Client: The target is the bacterial nitrogen regulatory protein P-II: MGLKGILAFIRPSKHQATRQALEAAGVISYTTFRVLGRGRQRGLRFAATPEGPPAIPFLPKQCFSLLIEESQVPAAVEAIQKANRTGKGEHGDGKILVLDVSDAVRISTDERGPAAV

The starting design is a 79-residue minibinder: MTLEVLNLNTGELEEGTILEMQEIKGDDFRIFNIRARTASGRELLVLLVYDEEDGDEFVNVRVIDDDDDDDEYPAHLKN

The predicted pose of the binder on its target:
């Protein structure tokens, strides 16, 4: 019975579709910004060069940061997943993290907790 | 622990002195919010996200007085 934070990291090309899907699911208050993302390096990190590491393989990604009620989480996650899944589910389609939030305060009204969202 | 930031405009690695760091730890992830200062005197806000299940990581770097130019700087913590 509380608040959750969601960080969703998705392809930049899916920015508009994700925004539309979230809004259609009733999530209209969110922050979005660009990030750089890097996948885990499996096996040898430098197997391709004898002298040193390759360039760091960061790729552009888009982050959506949501502060929502726990009851909204399944719908928000589903909306993000549907907007971003390609084909049968491909590497790079995105990642969603769900964070616990202990409290929130709306500065303009001093509302606290879920009412502040 | 120190912070390295790759300046994509110059191609140079810059080391940042960590001024403040906050860690948020979840079941399978760690998030760092970092305020740092480079040798050139720029102050940075850095978000580092590590997914411990699969090793993915995400980073955002913002220069405090320049909101638009630094979103694409790679950064990582260094021992």
């Amino acid at each position: 019975m509380g608040l959750k934070g969601i960080l969703a990291f998705i392809r930049p090309s899916k920015h508009q579709a994700t925004r539309q899907a979230l809004e259609a699911a009733g999530v209209i208050s969110y922050t979005t910004f660009r990030v750089l993302g890097r996948g885990r390096q499996r096996g040898l990190r430098f197997a391709a060069t004898p002298e040193g590491p390759p360039a760091i393989p960061f790729l552009p990604k888009q982050c959506f940061s949501l502060l929502i009620e726990e009851s909204q989480v399944p719908a928000a996650v589903e909306a993000i997943q549907k907007a971003n899944r390609t084909g049968k589910g491909e590497h790079g389609d995105g990642k969603i993290l769900v964070l616990d939030v202990s409290d929130a305060v709306r500065i303009s009204t001093d509302e606290r907790g879920p009412a502040a969202v | 622990m120190t912070l390295e930031v790759l300046n994509l405009n110059t191609g140079e690695l810059e080391e940042g002195t960590i001024l403040e760091m906050q860690e948020i730890k979840g079941d399978d992830f760690r998030i760092f919010n970092i305020r740092a200062r480079t040798a050139s005197g720029r102050e940075l806000l850095v978000l580092l996200v590590y997914d411990e299940e699969d090793g993915d990581e995400f980073v955002n770097v913002r220069v405090i007085d320049d909101d638009d130019d630094d979103d694409e700087y790679p950064a990582h913590l260094k021992n």

Where does it sit?

Consultant: Along target strands bearing Phe9, Phe33 to Gly39, Lys61, Lys95, Leu97 and Leu99, and beside nearby loops. Binder strand 5 pairs with target Leu36 and Arg38 through backbone hydrogen bonds. All structures and binding effects here are computed, not measured. Each candidate is compared with the parent, the best design so far.

Client: What does I31P do? Binder Ile31 rests against target Leu99.

Consultant: Predicted affinity falls sharply, and no reliable placement emerges. Proline lacks a backbone NH and probably disrupts strand 3.

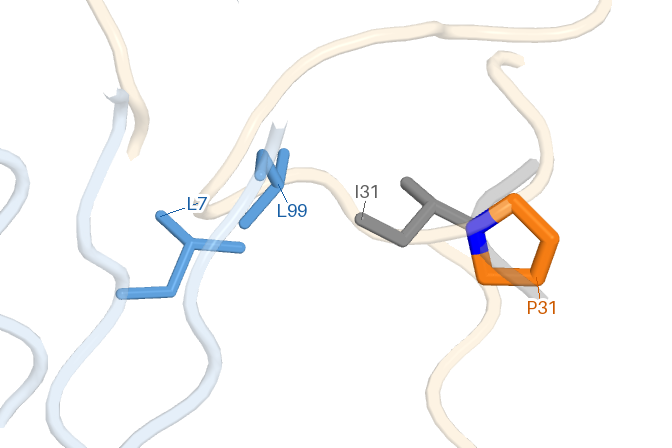
I31P laid onto the parent's pose near target Leu7 and Leu99, with the old side chain gray, the new orange and target residues blue. These views use one predicted model apiece and draw its polar contacts as dashes; the discussion ignores those that don't recur across predictions.

Client: And D56Q? Binder Asp56 forms a salt bridge with target Lys95.

Consultant: It ranks about level. Gln56 only grazes the target, but binder Glu53 picks up Lys95, which may compensate.

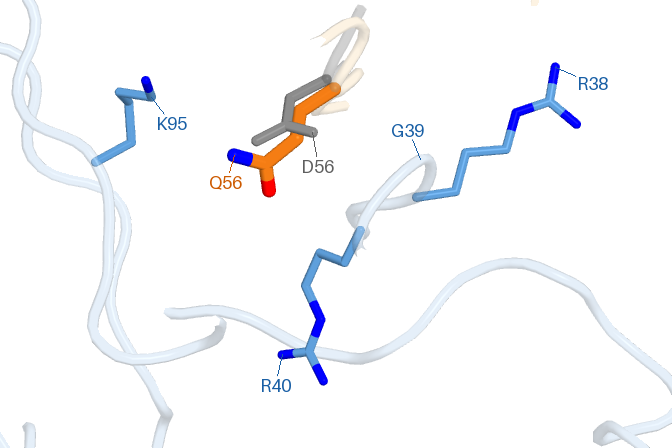
D56Q with target Arg38, Gly39, Arg40 and Lys95.

Client: What about E57D, N60A and E72Q together? Binder Glu57 and Glu72 form salt bridges with target Arg38 and Arg34, while Asn60 touches target Phe33 and hydrogen-bonds to Arg34's backbone.

Consultant: This candidate is expected to be a weaker binder, and its placement is uncertain. Three polar contacts are disturbed at once, so no single mutation can be blamed.

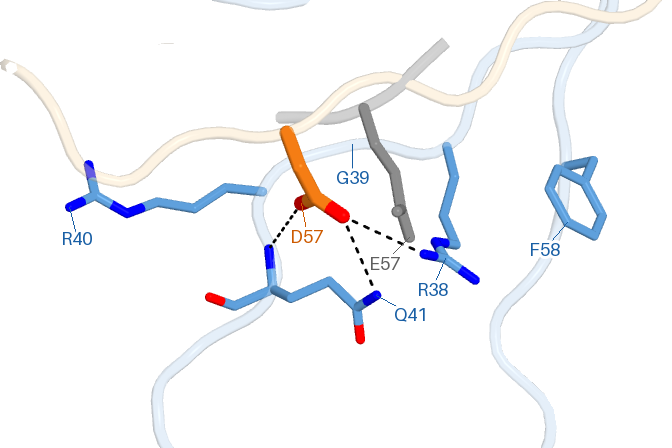
E57D with target Arg38, Arg40, Gln41 and Phe58.

Client: E52D shortens a binder loop residue that has no lasting target contact. Does it matter?

Consultant: The predicted effect is neutral. The pose moves, Asp52 brushes target Arg42, and binder Glu53 replaces Asp56 at target Lys95, again suggesting interchangeable acids.

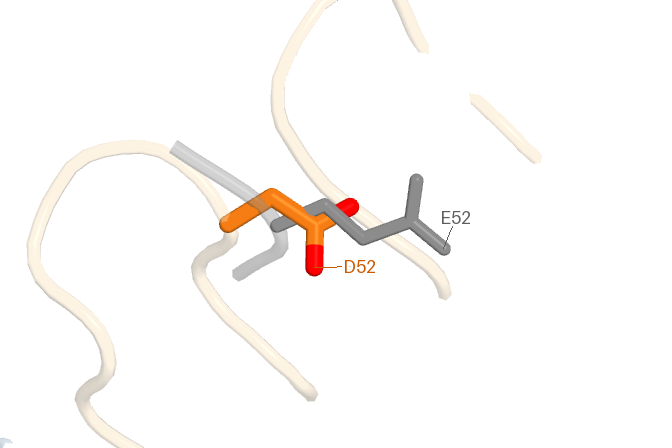
E52D, with no target residue close enough to draw.

Client: How does P74V fare? Binder Pro74, in strand 6, lies against target Leu36 and Phe58.

Consultant: Predicted affinity rises greatly, making this the parent. Valine keeps both contacts and adds target Phe46, which binder Leu6 and His76 now reach too. Valine suits strands and probably helps complete a hydrophobic cluster. Meanwhile, target Lys95 trades binder Asp56 and Phe58 for Glu53.

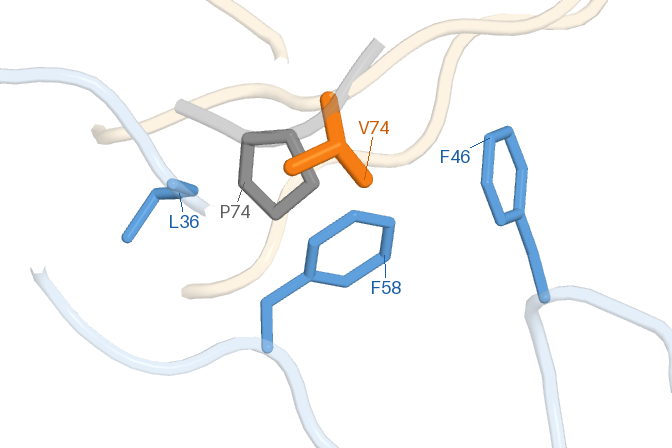
P74V with target Leu36, Phe46 and Phe58.

Client: And R42K? Binder Arg42, in strand 4, holds no contact with the target.

Consultant: The ranking is essentially unchanged. Lysine keeps the charge and likewise stays off the interface.

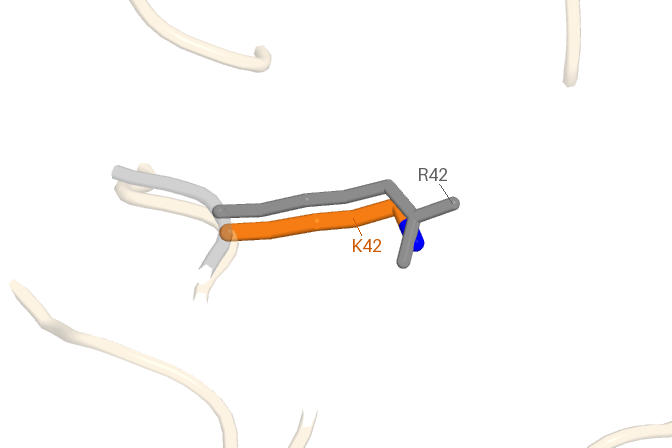
R42K, with no target residue near enough to show.

Client: What happens with A75E? Binder Ala75 just brushes target Phe46.

Consultant: It is predicted to bind far more weakly. Glu75 finds no partner, binder Leu6 loses target Phe46, and binder Glu72 loses target Leu36. A charge beside this hydrophobic cluster probably unsettles it.

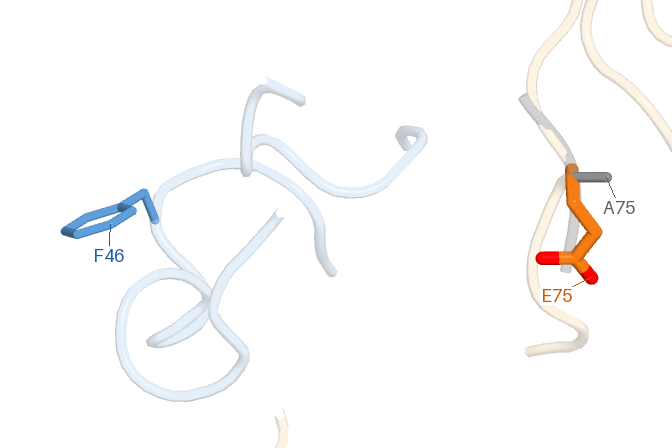
A75E with target Phe46.

Client: Take F58L, E72L and H76R. Binder Phe58 contacts target Phe9, Val35, Gly37 and Lys61, Glu72 meets target Arg34 and Leu36, and His76 touches target Phe46.

Consultant: That ranks far worse. Leu58 retains only Phe9, Leu72 loses the salt bridge, and Arg76, though still on Phe46, brings positive charge near target Arg38. Any of these could contribute.

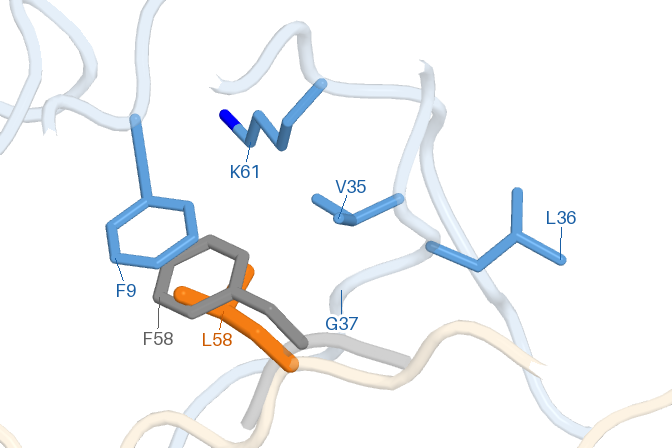
F58L with target Phe9, Val35, Gly37 and Lys61.

Client: What of L47M? Binder Leu47 sits against target Phe33.

Consultant: Predicted affinity holds steady. Methionine keeps Phe33 and also reaches target Phe9, so either hydrophobic side chain seems adequate.

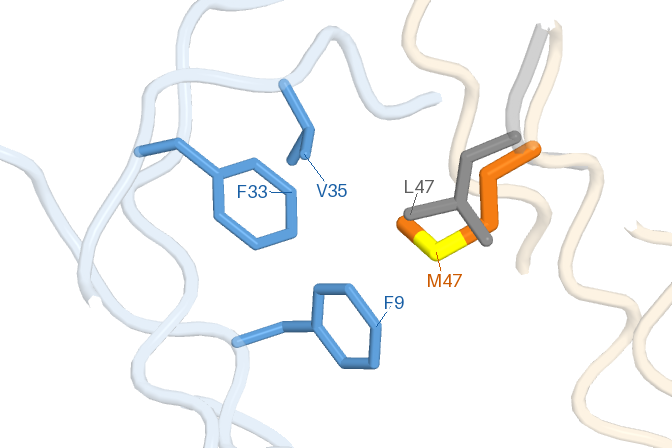
L47M with target Phe9, Phe33 and Val35.

Client: How about L13F, E53K and F58L? Binder Leu13 skims target Phe46, Glu53 pairs with target Lys95, and Phe58 covers the patch around target Phe9.

Consultant: The predicted effect is negative. Phe13 meets target Arg45, but Lys53 loses the salt bridge and Leu58 again touches only Phe9. The reversed charge and smaller side chain are both plausible causes.

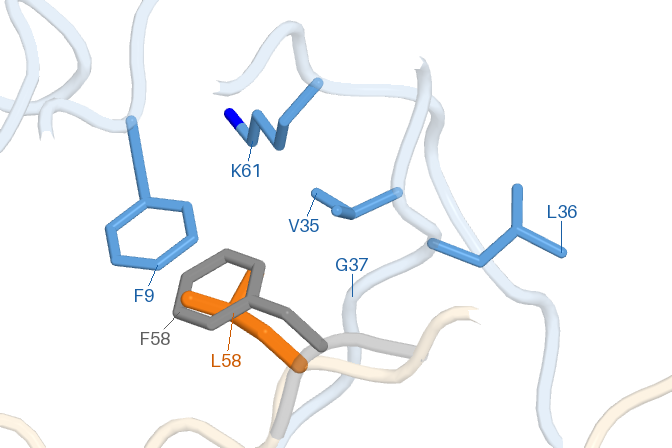
F58L amid target Phe9, Val35, Leu36, Gly37 and Lys61.

Client: And L8M, V49M and E57L? Binder Leu8 grazes target Leu36, Val49 touches target Phe9, and Glu57 holds target Arg38 by backbone and side chain.

Consultant: Predicted affinity falls. Met8 reaches target Phe58 and Met49 adds target Leu97, but Leu57 keeps only the backbone bond. Losing the salt bridge may outweigh the added packing, though the mutations are not separated.

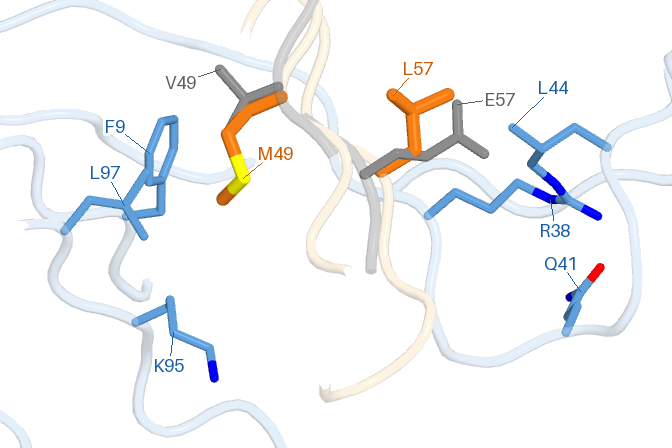
E57L and V49M with target Phe9, Arg38 and Leu97.

Client: What do L13Y, F58V and E72K give? Binder Leu13 is at the edge of target Phe46, Phe58 lies on the Phe9 patch, and Glu72 pairs with target Arg34.

Consultant: The candidate is predicted to bind more weakly. Tyr13 stays peripheral, Val58 misses target Gly37 and Lys61, and Lys72 has no partner. Binder Val74 also loses target Leu36. Reduced packing and a reversed charge may both matter.

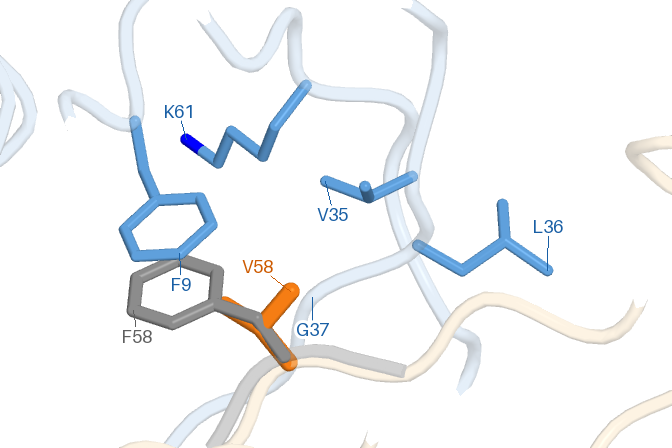
F58V with target Phe9, Val35, Gly37 and Lys61.

Client: Does D54E change anything? Binder Asp54 makes a backbone hydrogen bond with target Arg40 and a salt bridge with target Lys95.

Consultant: It ranks much the same. Glu54 touches both only lightly, but neighboring binder acids may satisfy Lys95.

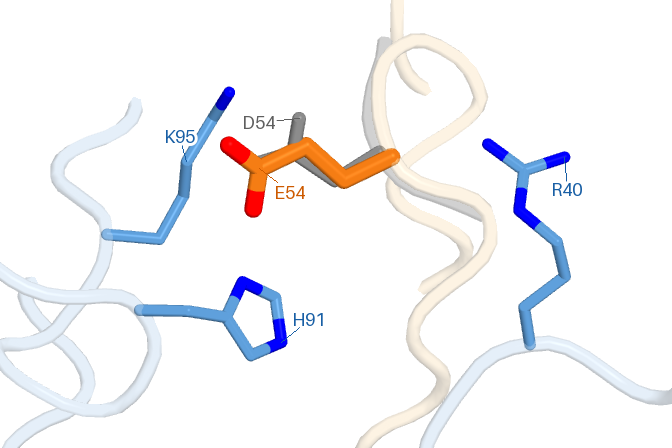
D54E with target Arg40, His91 and Lys95.

Client: And F29L? Binder Phe29, in strand 3, covers target Leu97 and Leu99.

Consultant: A weaker binder is expected. Leucine touches both, so the contacts explain little, although it may cover them less fully than the ring does. Binder Phe58 also loses target Lys61.

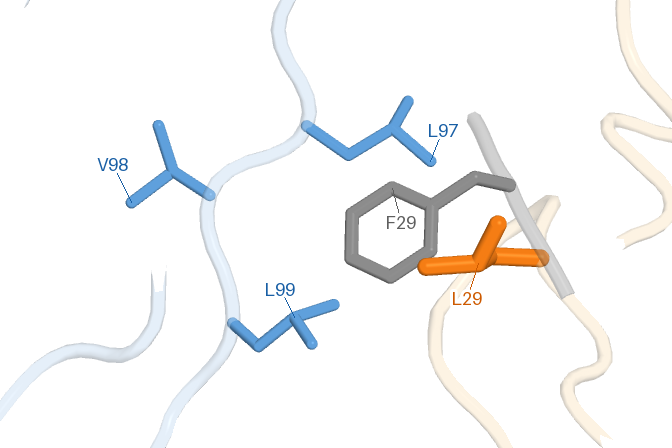
F29L with target Leu97, Val98 and Leu99.

Client: What about L45R, D56Q and D65T? Binder Leu45 and Asp65 lie off the interface, and Asp56 now only skims target Arg38, Gly39, Arg40 and His91.

Consultant: The predicted effect is positive, and this becomes the parent. Arg45 and Thr65 stay clear of the target and Gln56 remains marginal, so the contacts do not explain the gain. D56Q alone was neutral in the starting design, and none of the three can take individual credit.

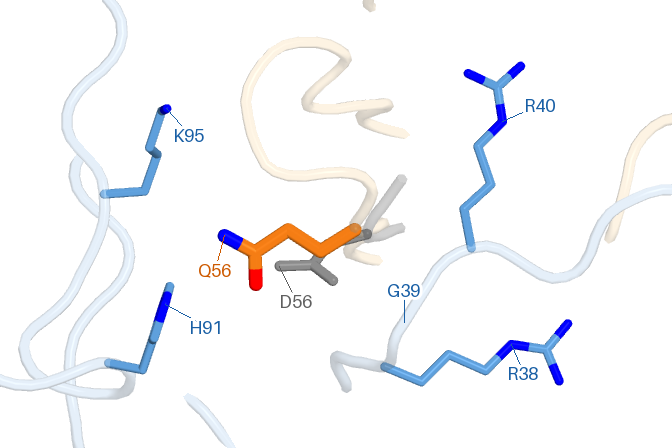
D56Q with target Arg38, Gly39, Arg40, His91 and Lys95.

Client: And Q22D, Y50E and V74T? Binder Gln22 has no stable contact, Tyr50 leans on target Arg40, and Val74 meets target Leu36, Phe46 and Phe58.

Consultant: That ranks worse. Asp22 stays away, Glu50 pairs with target Arg42, and Thr74 hydrogen-bonds to target Arg38 but leaves Leu36 and Phe46. Binder Val59 loses its hydrophobic contacts too. The new polar bonds probably do not repay the lost packing.

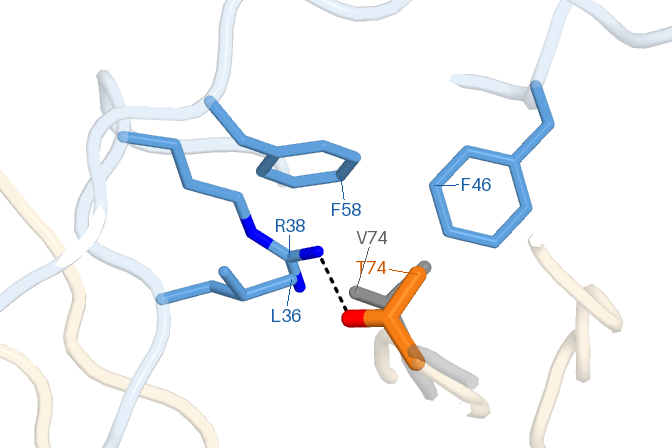
V74T with target Leu36, Arg38, Phe46 and Phe58.

Client: Which design comes out best?

Consultant: The one carrying P74V, L45R, D56Q and D65T: MTLEVLNLNTGELEEGTILEMQEIKGDDFRIFNIRARTASGRELRVLLVYDEEDGQEFVNVRVITDDDDDDEYVAHLKN

It is predicted to bind far more tightly than the starting design, with a confidently modelled interface.

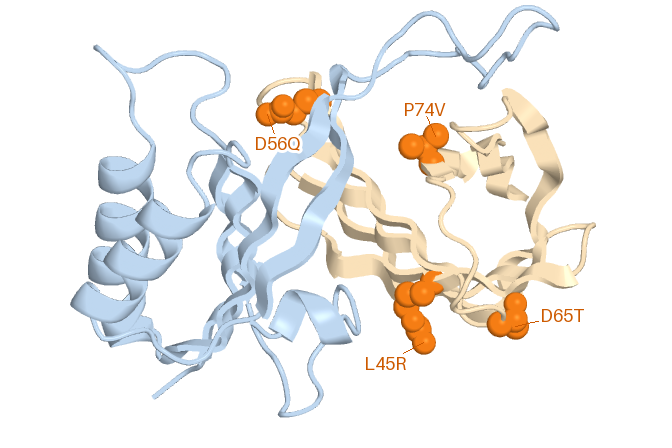
The final complex, with the target pale blue, the binder pale orange and side chains that differ from the start as orange spheres.

Client: So what does this target want from a binder?

Consultant: The predictions favor a strand whose backbone pairs with target Leu36, Arg38 and Arg40, flanked by hydrophobic side chains. Binder Val74, with Leu6 and His76, engages the patch formed by target Leu36, Phe46 and Phe58. Binder Phe29 and Ile31 cover the target's Leu97 and Leu99 patch, and position 47 accepts leucine or methionine against target Phe33. Phenylalanine also looks best at binder position 58, though its replacements always came with other mutations.

Acids are favored opposite the target's positive charges: binder Glu57 at Arg38, Glu72 at Arg34, and several around positions 51 to 54 at Lys95, where individual contacts seem replaceable. The predictions argue against proline at 31, glutamate at 75 and leucine at 29 and, less directly, against a polar residue at 74 or positive charges facing the target's arginines and Lys95.